The starting design was a 118-residue nanobody that had no reliably modelled position on its target, an antibiotic biosynthesis monooxygenase from Frankiaceae. All structures and binding effects described here were computed rather than measured, and may be mistaken.

Target sequence: MVVVTRLRVPPGDAGTFRERAERALAVLAGERGYRWARLGRAVDDPELWMITSEWDGVGAWRRALSAFDVRMELTPLMAYAVDEPGAFEVLLAHDAAGGPARRGGSDLAADAATAAPGGGPSR

Starting nanobody: EVQLVESGGGVVQPGRSLRLSCAASGFTISSYSLHWVRQAPGKGLEWIGNIEIDGSISYNPSLKSLVTISRDDSTNTLYLQMNSLRAEDTAIYYCARADYGKSTAFYWGKGTLVTVSS

Co-folded model of the target and the binder:
Amino acid sequence: MVVVTRLRVPPGDAGTFRERAERALAVLAGERGYRWARLGRAVDDPELWMITSEWDGVGAWRRALSAFDVRMELTPLMAYAVDEPGAFEVLLAHDAAGGPARRGGSDLAADAATAAPGGGPSR
Amino acid sequence: EVQLVESGGGVVQPGRSLRLSCAASGFTISSYSLHWVRQAPGKGLEWIGNIEIDGSISYNPSLKSLVTISRDDSTNTLYLQMNSLRAEDTAIYYCARADYGKSTAFYWGKGTLVTVSS
Repeated sequence: MVVVTRLRVPPGDAGTFRERAERALAVLAGERGYRWARLGRAVDDPELWMITSEWDGVGAWRRALSAFDVRMELTPLMAYAVDEPGAFEVLLAHDAAGGPARRGGSDLAADAATAAPGGGPSR
Repeated sequence: EVQLVESGGGVVQPGRSLRLSCAASGFTISSYSLHWVRQAPGKGLEWIGNIEIDGSISYNPSLKSLVTISRDDSTNTLYLQMNSLRAEDTAIYYCARADYGKSTAFYWGKGTLVTVSS
């Protein structure tokens, strides 16, 4: 499963934001089911940033969001986040090193009940 | 539509207590995870704690002995009780609504300033 969070960061906040994002990624890396993460910035828009990460499944990602250290470090960054969906099931993956394409099993069965009730601004 | 309005800030002497309020409108606070966060002058944002939909509460360990979070569903209001205030607790205090199930959407209040000064 892949998470993509786009963030709008004012130029004056860029240095502080980067330091905080690095700490948040380090905390995410300690969570069960973590695979990798990337911190990036748009080539054509210096105020637009991206945090992306891959997890063993939706359950791993949702448990990571509930973890104490993750809530402590990640919550302040979300002040900059664009209000949009960012959690994606990986249906197919290809690597540059070759080898067979990897197909994901569906994680929807594990989190279907948690996605429906009390969901936020999924409008 | 969705609004969070913090209040109860002001100047207070060290050692005193203060209760902050976060009045919510446009949603029912018992249906979301609600957070308190603060930003001291010249510092980054610091997470204080949250209350979950099921009423369970978690605190930043460095602040746990000094703060208490509560929720009043009848007035749709979140509270932060702070005790034994110190100069280092001078900050703007914000409440936020989290939306689990999406990666990105938090709604933030404007903040209320607390100044701890003798």

Residues are numbered sequentially along each chain, not by an antibody scheme. Each round made substitutions in the parent sequence, the best design up to that point.

## Round 1: G101A and A105K

Both substitutions fell in the binder's third binding loop, CDR3, where Gly101 and Ala105 had no assignable contacts. The pair likely made the nanobody a tighter binder than the starting design, and was carried forward. Lys105 formed a salt bridge with target Asp83, while Ala101 grazed target Arg62. The charge pair may have anchored the loop, and replacing glycine may have stiffened it, but neither effect was isolated.

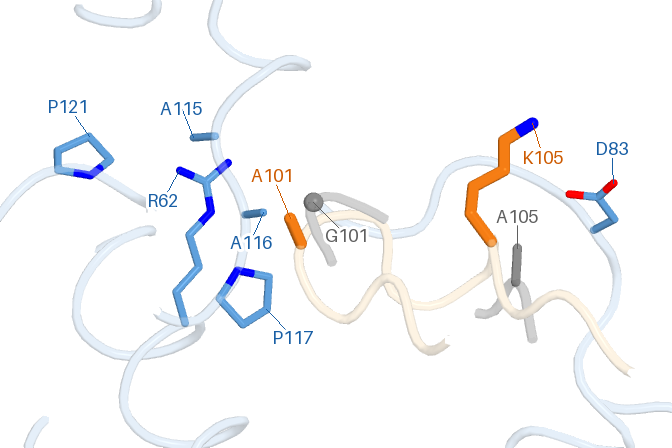
G101A and A105K near target Arg62 and Asp83, with old side chains gray, new ones orange and target residues blue. Here and below, any dashes link polar atoms that lie close in one sampled model; the discussion ignores those that don't recur across predictions.

## Round 2: K102V and K105Y

In CDR3, Lys102 had no lasting contact and Lys105 paired with target Asp83. The predicted outcome against the parent sequence was a wash, so neither substitution was kept. Val102 found no steady partner, and Tyr105 only brushed target Met78, Asp83 and Glu84. Binder Tyr100 also lost its contacts with target Arg71 and Thr75. The contacts did not explain why these losses cost so little.

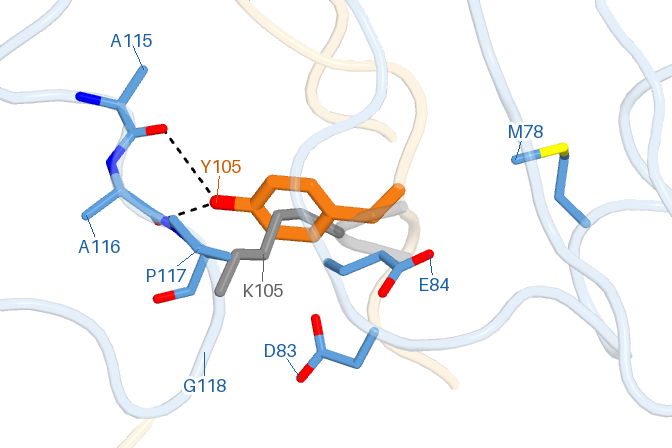
K105Y beside target Met78, Asp83 and Glu84.

## Round 3: H35A and Y100D

His35 in CDR1 lay against target Arg71 and Thr75. Tyr100 in CDR3 rested on target Leu65 and Arg71 and hydrogen-bonded to Thr75. Of the parent sequence and this variant, the better predicted binder was the parent, by far. The variant had no dependable pose. Removing two rings probably stripped away important packing, though the blame could not be divided between them.

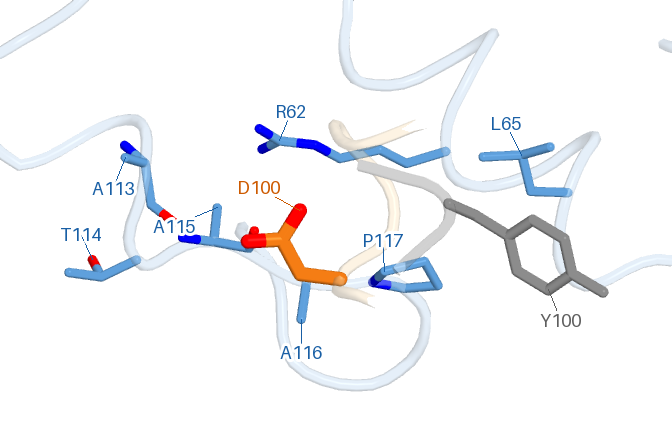
Y100D overlaid on the parent's pose, near target Arg62 and Leu65.

## Round 4: E52L and S58N

In CDR2, Glu52 made a salt bridge with target Arg71, and Ser58 sat against target Phe68. With both replaced, predicted binding went down relative to the parent sequence. The binder shifted, Leu52 scarcely reached Arg71, and binder Asn50 lost its hydrogen bond to that arginine. Asn58 still met Phe68, so the likelier cause was leucine's inability to pair with a positive charge.

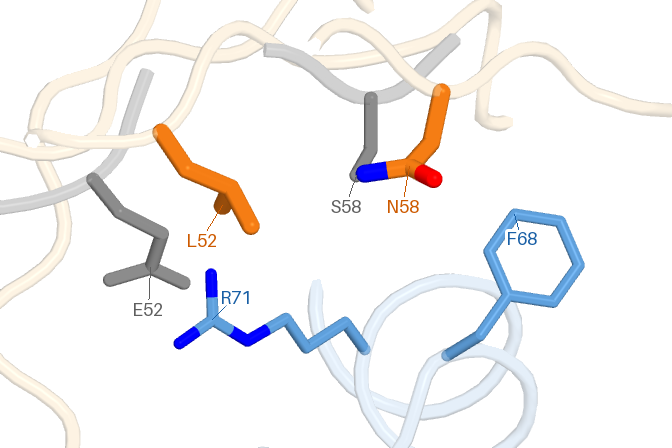
E52L and S58N with target Phe68 and Arg71.

## Round 5: Y100K

Binder Tyr100, which touched target Leu65, Arg71 and Thr75, was changed alone. Y100K likely made the nanobody a looser binder than the parent sequence. The pose moved, and Lys100 made a backbone hydrogen bond with target Arg62 and another hydrogen bond with Ser66. These polar links apparently could not replace the broad face of an aromatic ring.

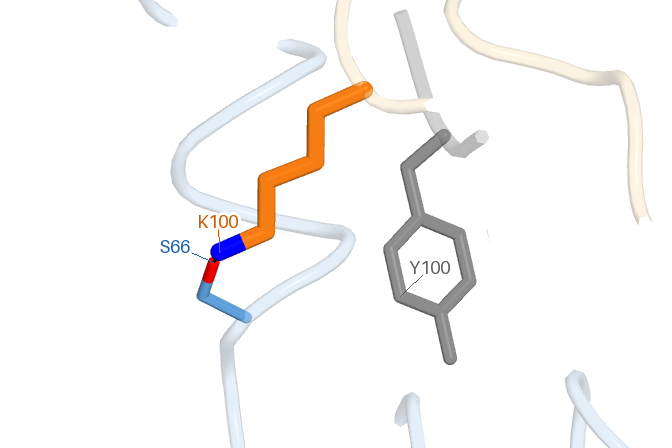
Y100K near target Ser66, with the parent overlaid on the variant's pose.

## Round 6: A101E

Ala101 in CDR3 made only glancing contact with target Arg62. Compared with the parent sequence, the computed outcome for A101E was a gain, and it was carried forward. Glu101 still only skimmed Arg62, and binder Tyr100 lost its packing on target Arg71 and its hydrogen bond to Thr75. The contacts therefore did not explain the gain, although a negative charge may have suited a surface bearing these arginines.

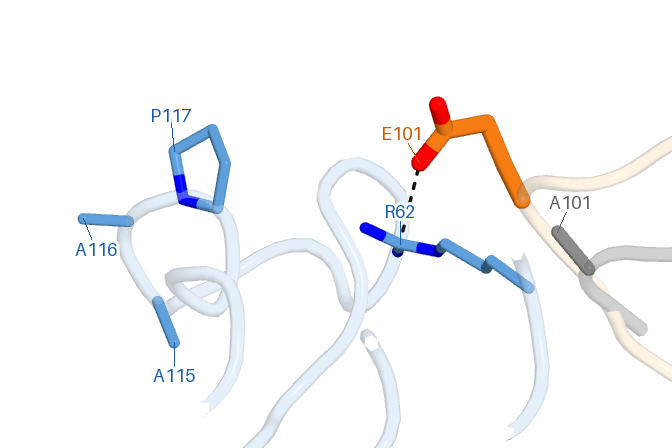
A101E near target Arg62, Ala115, Ala116 and Pro117.

## Round 7: N50Q and S58M

In CDR2, Asn50 and Ser58 both hydrogen-bonded to target Arg71. Asn50 also leaned on that arginine, and Ser58 on target Phe68. Between variant and parent sequence, the parent was predicted to bind far better. No trustworthy pose emerged for the variant. A longer side chain may have crowded this patch, but the round could not show which one.

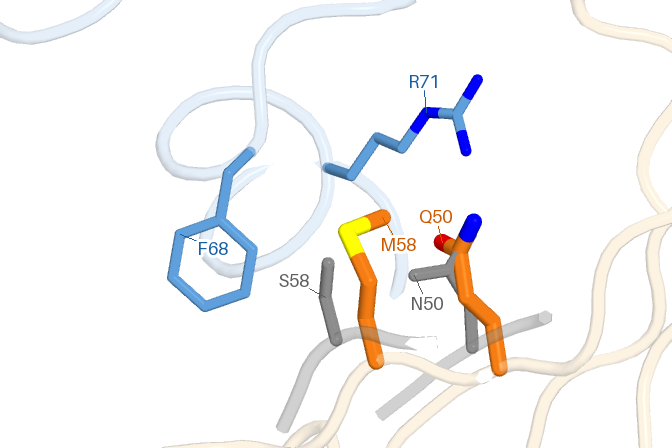
N50Q and S58M with target Phe68 and Arg71.

## Round 8: S58M and Y100F

Binder Ser58 contacted target Phe68 and Arg71, while binder Tyr100 now made a backbone hydrogen bond with target Arg62. These substitutions sent predicted binding far below that of the parent sequence. Met58 lay against Phe68 and Arg71 without the hydrogen bond, and Phe100 hardly met Arg62. Binder Glu52 gained packing on Arg71, but binder His35 lost it, and binder Trp108 came off target Thr75. Each substitution removed a hydroxyl, and either loss could have mattered, as could methionine's bulk.

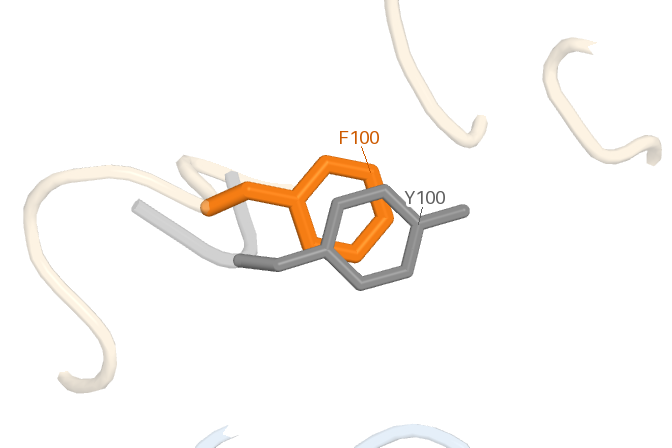
Y100F, with no target residue close enough to draw.

## Round 9: A98L and S103G

Neither Ala98 nor Ser103 in CDR3 touched the target consistently. Replacing them likely gave a far looser binder than the parent sequence. Leu98 gained no stable contact, and Gly103 just reached target Ala87. Elsewhere, binder His35 lost its packing on target Thr75, as did binder Ser58 on target Phe68. Added bulk or flexibility may have reshaped the loop, a way for residues without contacts to affect an interface.

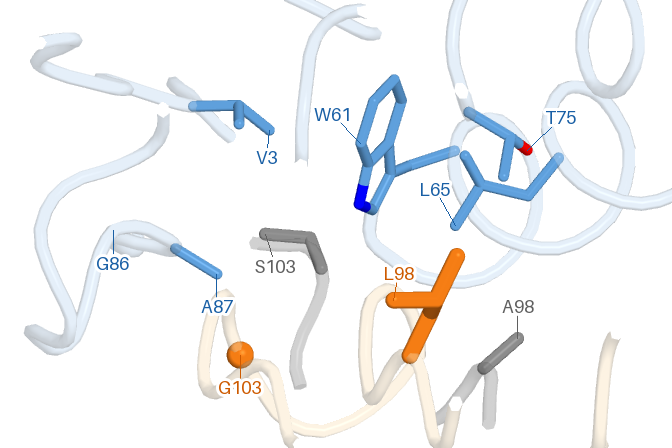
A98L and S103G with target Trp61, Leu65, Thr75 and Ala87.

## Round 10: S103F and F106H

Binder Ser103 had no regular partner, whereas Phe106, also in CDR3, rested on target Thr75 and Met78. The modelled result against the parent sequence was a large loss. The variant could not be placed with confidence. Histidine may have been too polar for the methionine patch, or Phe103 too large for the loop.

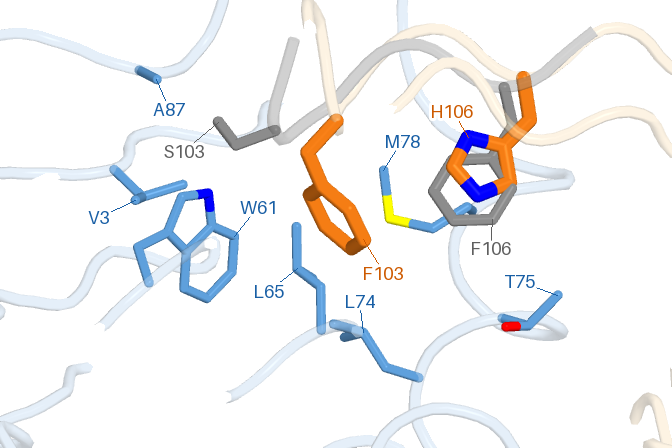
S103F and F106H with target Trp61, Leu65, Thr75 and Met78.

## Round 11: N50Q and T104L

Binder Asn50 packed against and hydrogen-bonded to target Arg71, while Thr104 in CDR3 lightly touched target Met78. Of the variant and the parent sequence, the variant was by far the better predicted binder, and both substitutions were carried forward.

Gln50 kept the hydrogen bond, and Leu104 settled against target Trp61 and Leu65. Binder Tyr100 regained its packing on Arg71 and hydrogen-bonded to both the side chain and backbone of target Thr75, although binder His35 and Trp47 left Arg71. Covering a hydrophobic patch with leucine plausibly helped, but the two contributions were not separated. Since Gln50 was tolerated here, S58M became the stronger suspect for round 7.

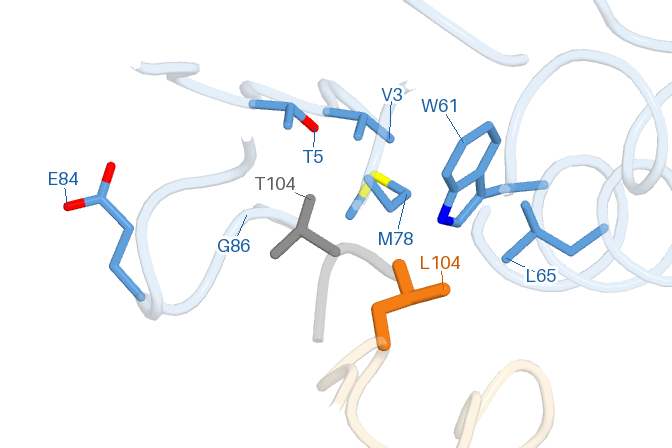
T104L among target Trp61, Leu65 and Met78.

## Round 12: Y100K

In the new parent sequence, binder Tyr100 lay on target Leu65 and Arg71 and was hydrogen-bonded to Thr75. With Y100K, predicted binding fell steeply from that parent. The binder moved and Lys100 held no lasting contact, although binder Gln50 gained packing on Arg71. The penalty exceeded that of round 5, perhaps because the tyrosine was now more fully engaged.

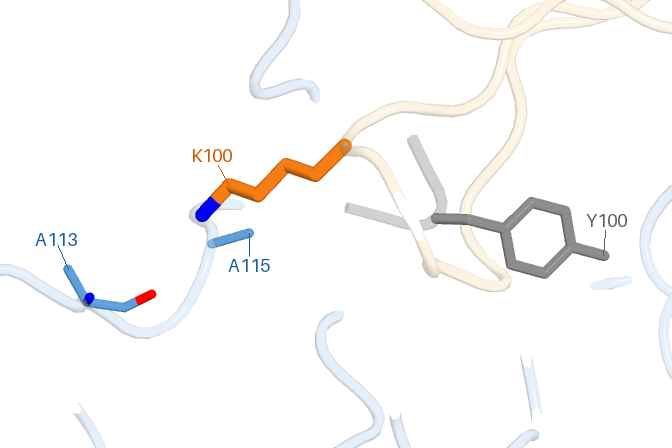
Y100K near target Ala113 and Ala115, with the parent overlaid on the variant's pose.

## Round 13: S33G and F106A

Ser33 in CDR1 grazed target Arg71, and binder Phe106 covered target Thr75 and Met78. The two substitutions were expected to make a much looser binder than the parent sequence. No clear pose remained. As in round 10, losing the phenyl ring was a plausible cause, though again a second substitution came with it.

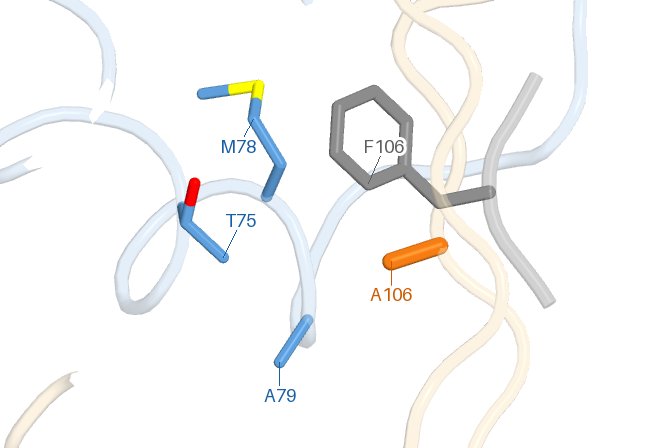
F106A beside target Thr75, Met78 and Ala79.

## Round 14: Y59F and Y100R

Tyr59 in CDR2 brushed target Phe68, while binder Tyr100 engaged target Leu65, Arg71 and Thr75. The predicted outcome relative to the parent sequence was a heavy loss. Phe59 kept its light contact, but Arg100 found no steady partner. In the shifted pose, binder Val37 and Leu104 met target Pro76 and Leu74 respectively, and binder Lys105 lost its packing on target Asp83. Like lysine, arginine probably fitted poorly near the target's own positive charges.

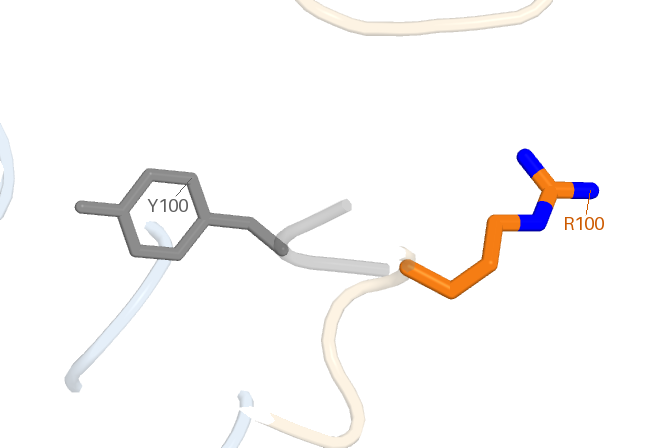
Y100R, with the parent overlaid on the variant's pose and no target residue close enough to draw.

## Round 15: S58D and L104D

Binder Ser58 sat against target Phe68, and binder Leu104 against target Trp61 and Leu65. Of the two designs, the parent sequence was the better predicted binder. Asp58 stayed on Phe68, but Asp104 traded its packing for a hydrogen bond to the backbone of target Gly86. That bond probably did not repay uncovering the hydrophobic patch.

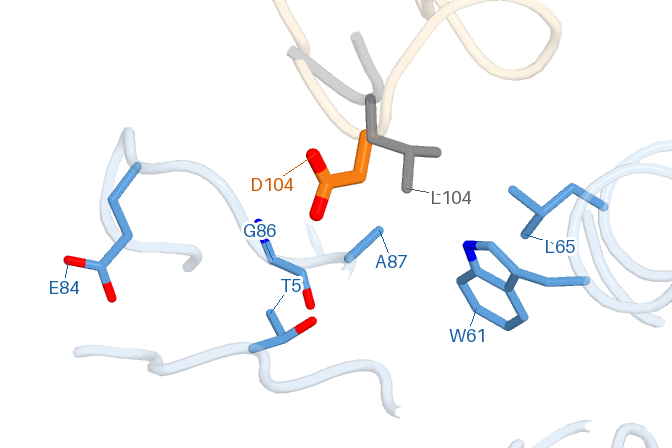
L104D with target Trp61, Leu65 and Gly86.

## Round 16: E101G and L104T

Binder Glu101 by now formed a salt bridge with target Arg71, and binder Leu104 covered target Trp61 and Leu65. Restoring both starting residues took computed binding far below that of the parent sequence. Gly101 made a backbone hydrogen bond with target Arg62, and Thr104 merely skimmed target Met78, Glu84 and Gly86. Binder Tyr100 lost its bond to the backbone of target Thr75. Giving up a charge pair and hydrophobic packing together likely explained the drop.

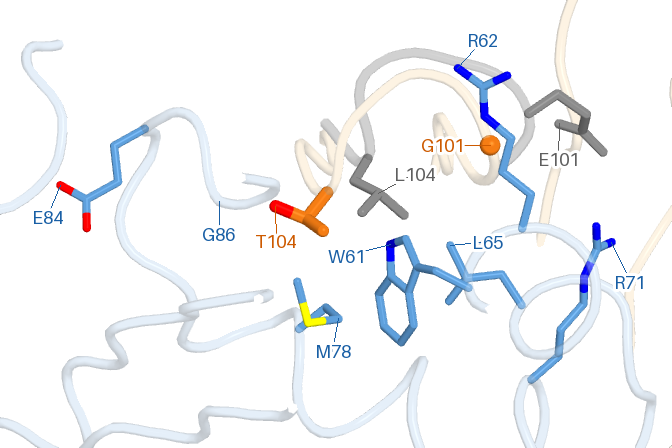
E101G and L104T with target Trp61, Arg62, Leu65 and Arg71.

## Round 17: S58W and L104V

Binder Ser58 touched target Phe68, and binder Leu104 reached target Trp61 and Leu65. These substitutions likely left a far looser binder than the parent sequence. The variant had no reliable placement. Tryptophan may have been too bulky beside Phe68, or valine too short to stand in for leucine.

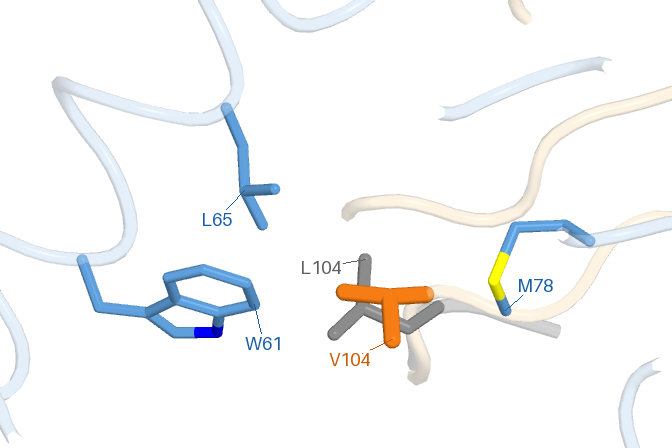
L104V overlaid on the parent's pose, near target Trp61, Leu65 and Met78.

## What the target wanted from a binder

The best design came from round 11 and was predicted to bind far better than the start, with a confidently modelled interface. It differed from the start by N50Q, G101E, T104L and A105K.

Final sequence: EVQLVESGGGVVQPGRSLRLSCAASGFTISSYSLHWVRQAPGKGLEWIGQIEIDGSISYNPSLKSLVTISRDDSTNTLYLQMNSLRAEDTAIYYCARADYEKSLKFYWGKGTLVTVSS

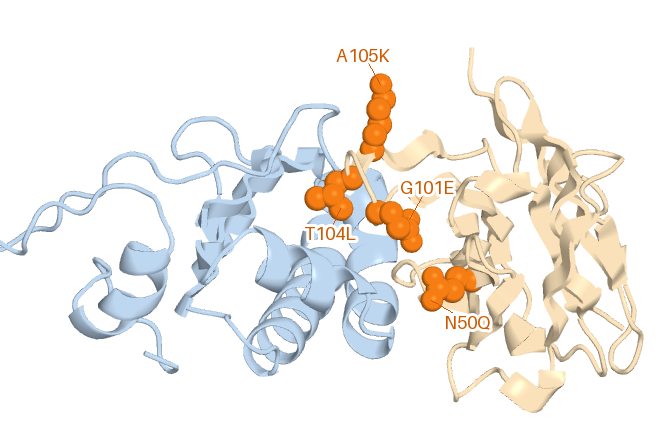
The whole final complex, with the target pale blue, the binder pale orange and side chains that differ from the start as orange spheres.

The predictions favored hydrophobic cover for the target's helices. In CDR3, this meant leucine at 104 against target Trp61 and Leu65, phenylalanine at 106 on Thr75 and Met78, and tyrosine at 100 for both packing and hydrogen bonding. The binder's framework residues Leu45, Trp47 and Trp108, never varied, extended that cover across target residues from Phe68 to Tyr80.

They also favored matched polar partners: binder Glu52, Glu101 and Gln50 around target Arg71, and binder Lys105 opposite target Asp83, although that last pair appeared dispensable.

The clearest thing to avoid was a positive charge in place of binder Tyr100. The predictions also disfavored variants that replaced Glu52 or Phe106, made position 104 shorter or polar, enlarged Ser58, or altered Ala98 or Ser103. Those warnings came from paired substitutions, so each was less certain on its own.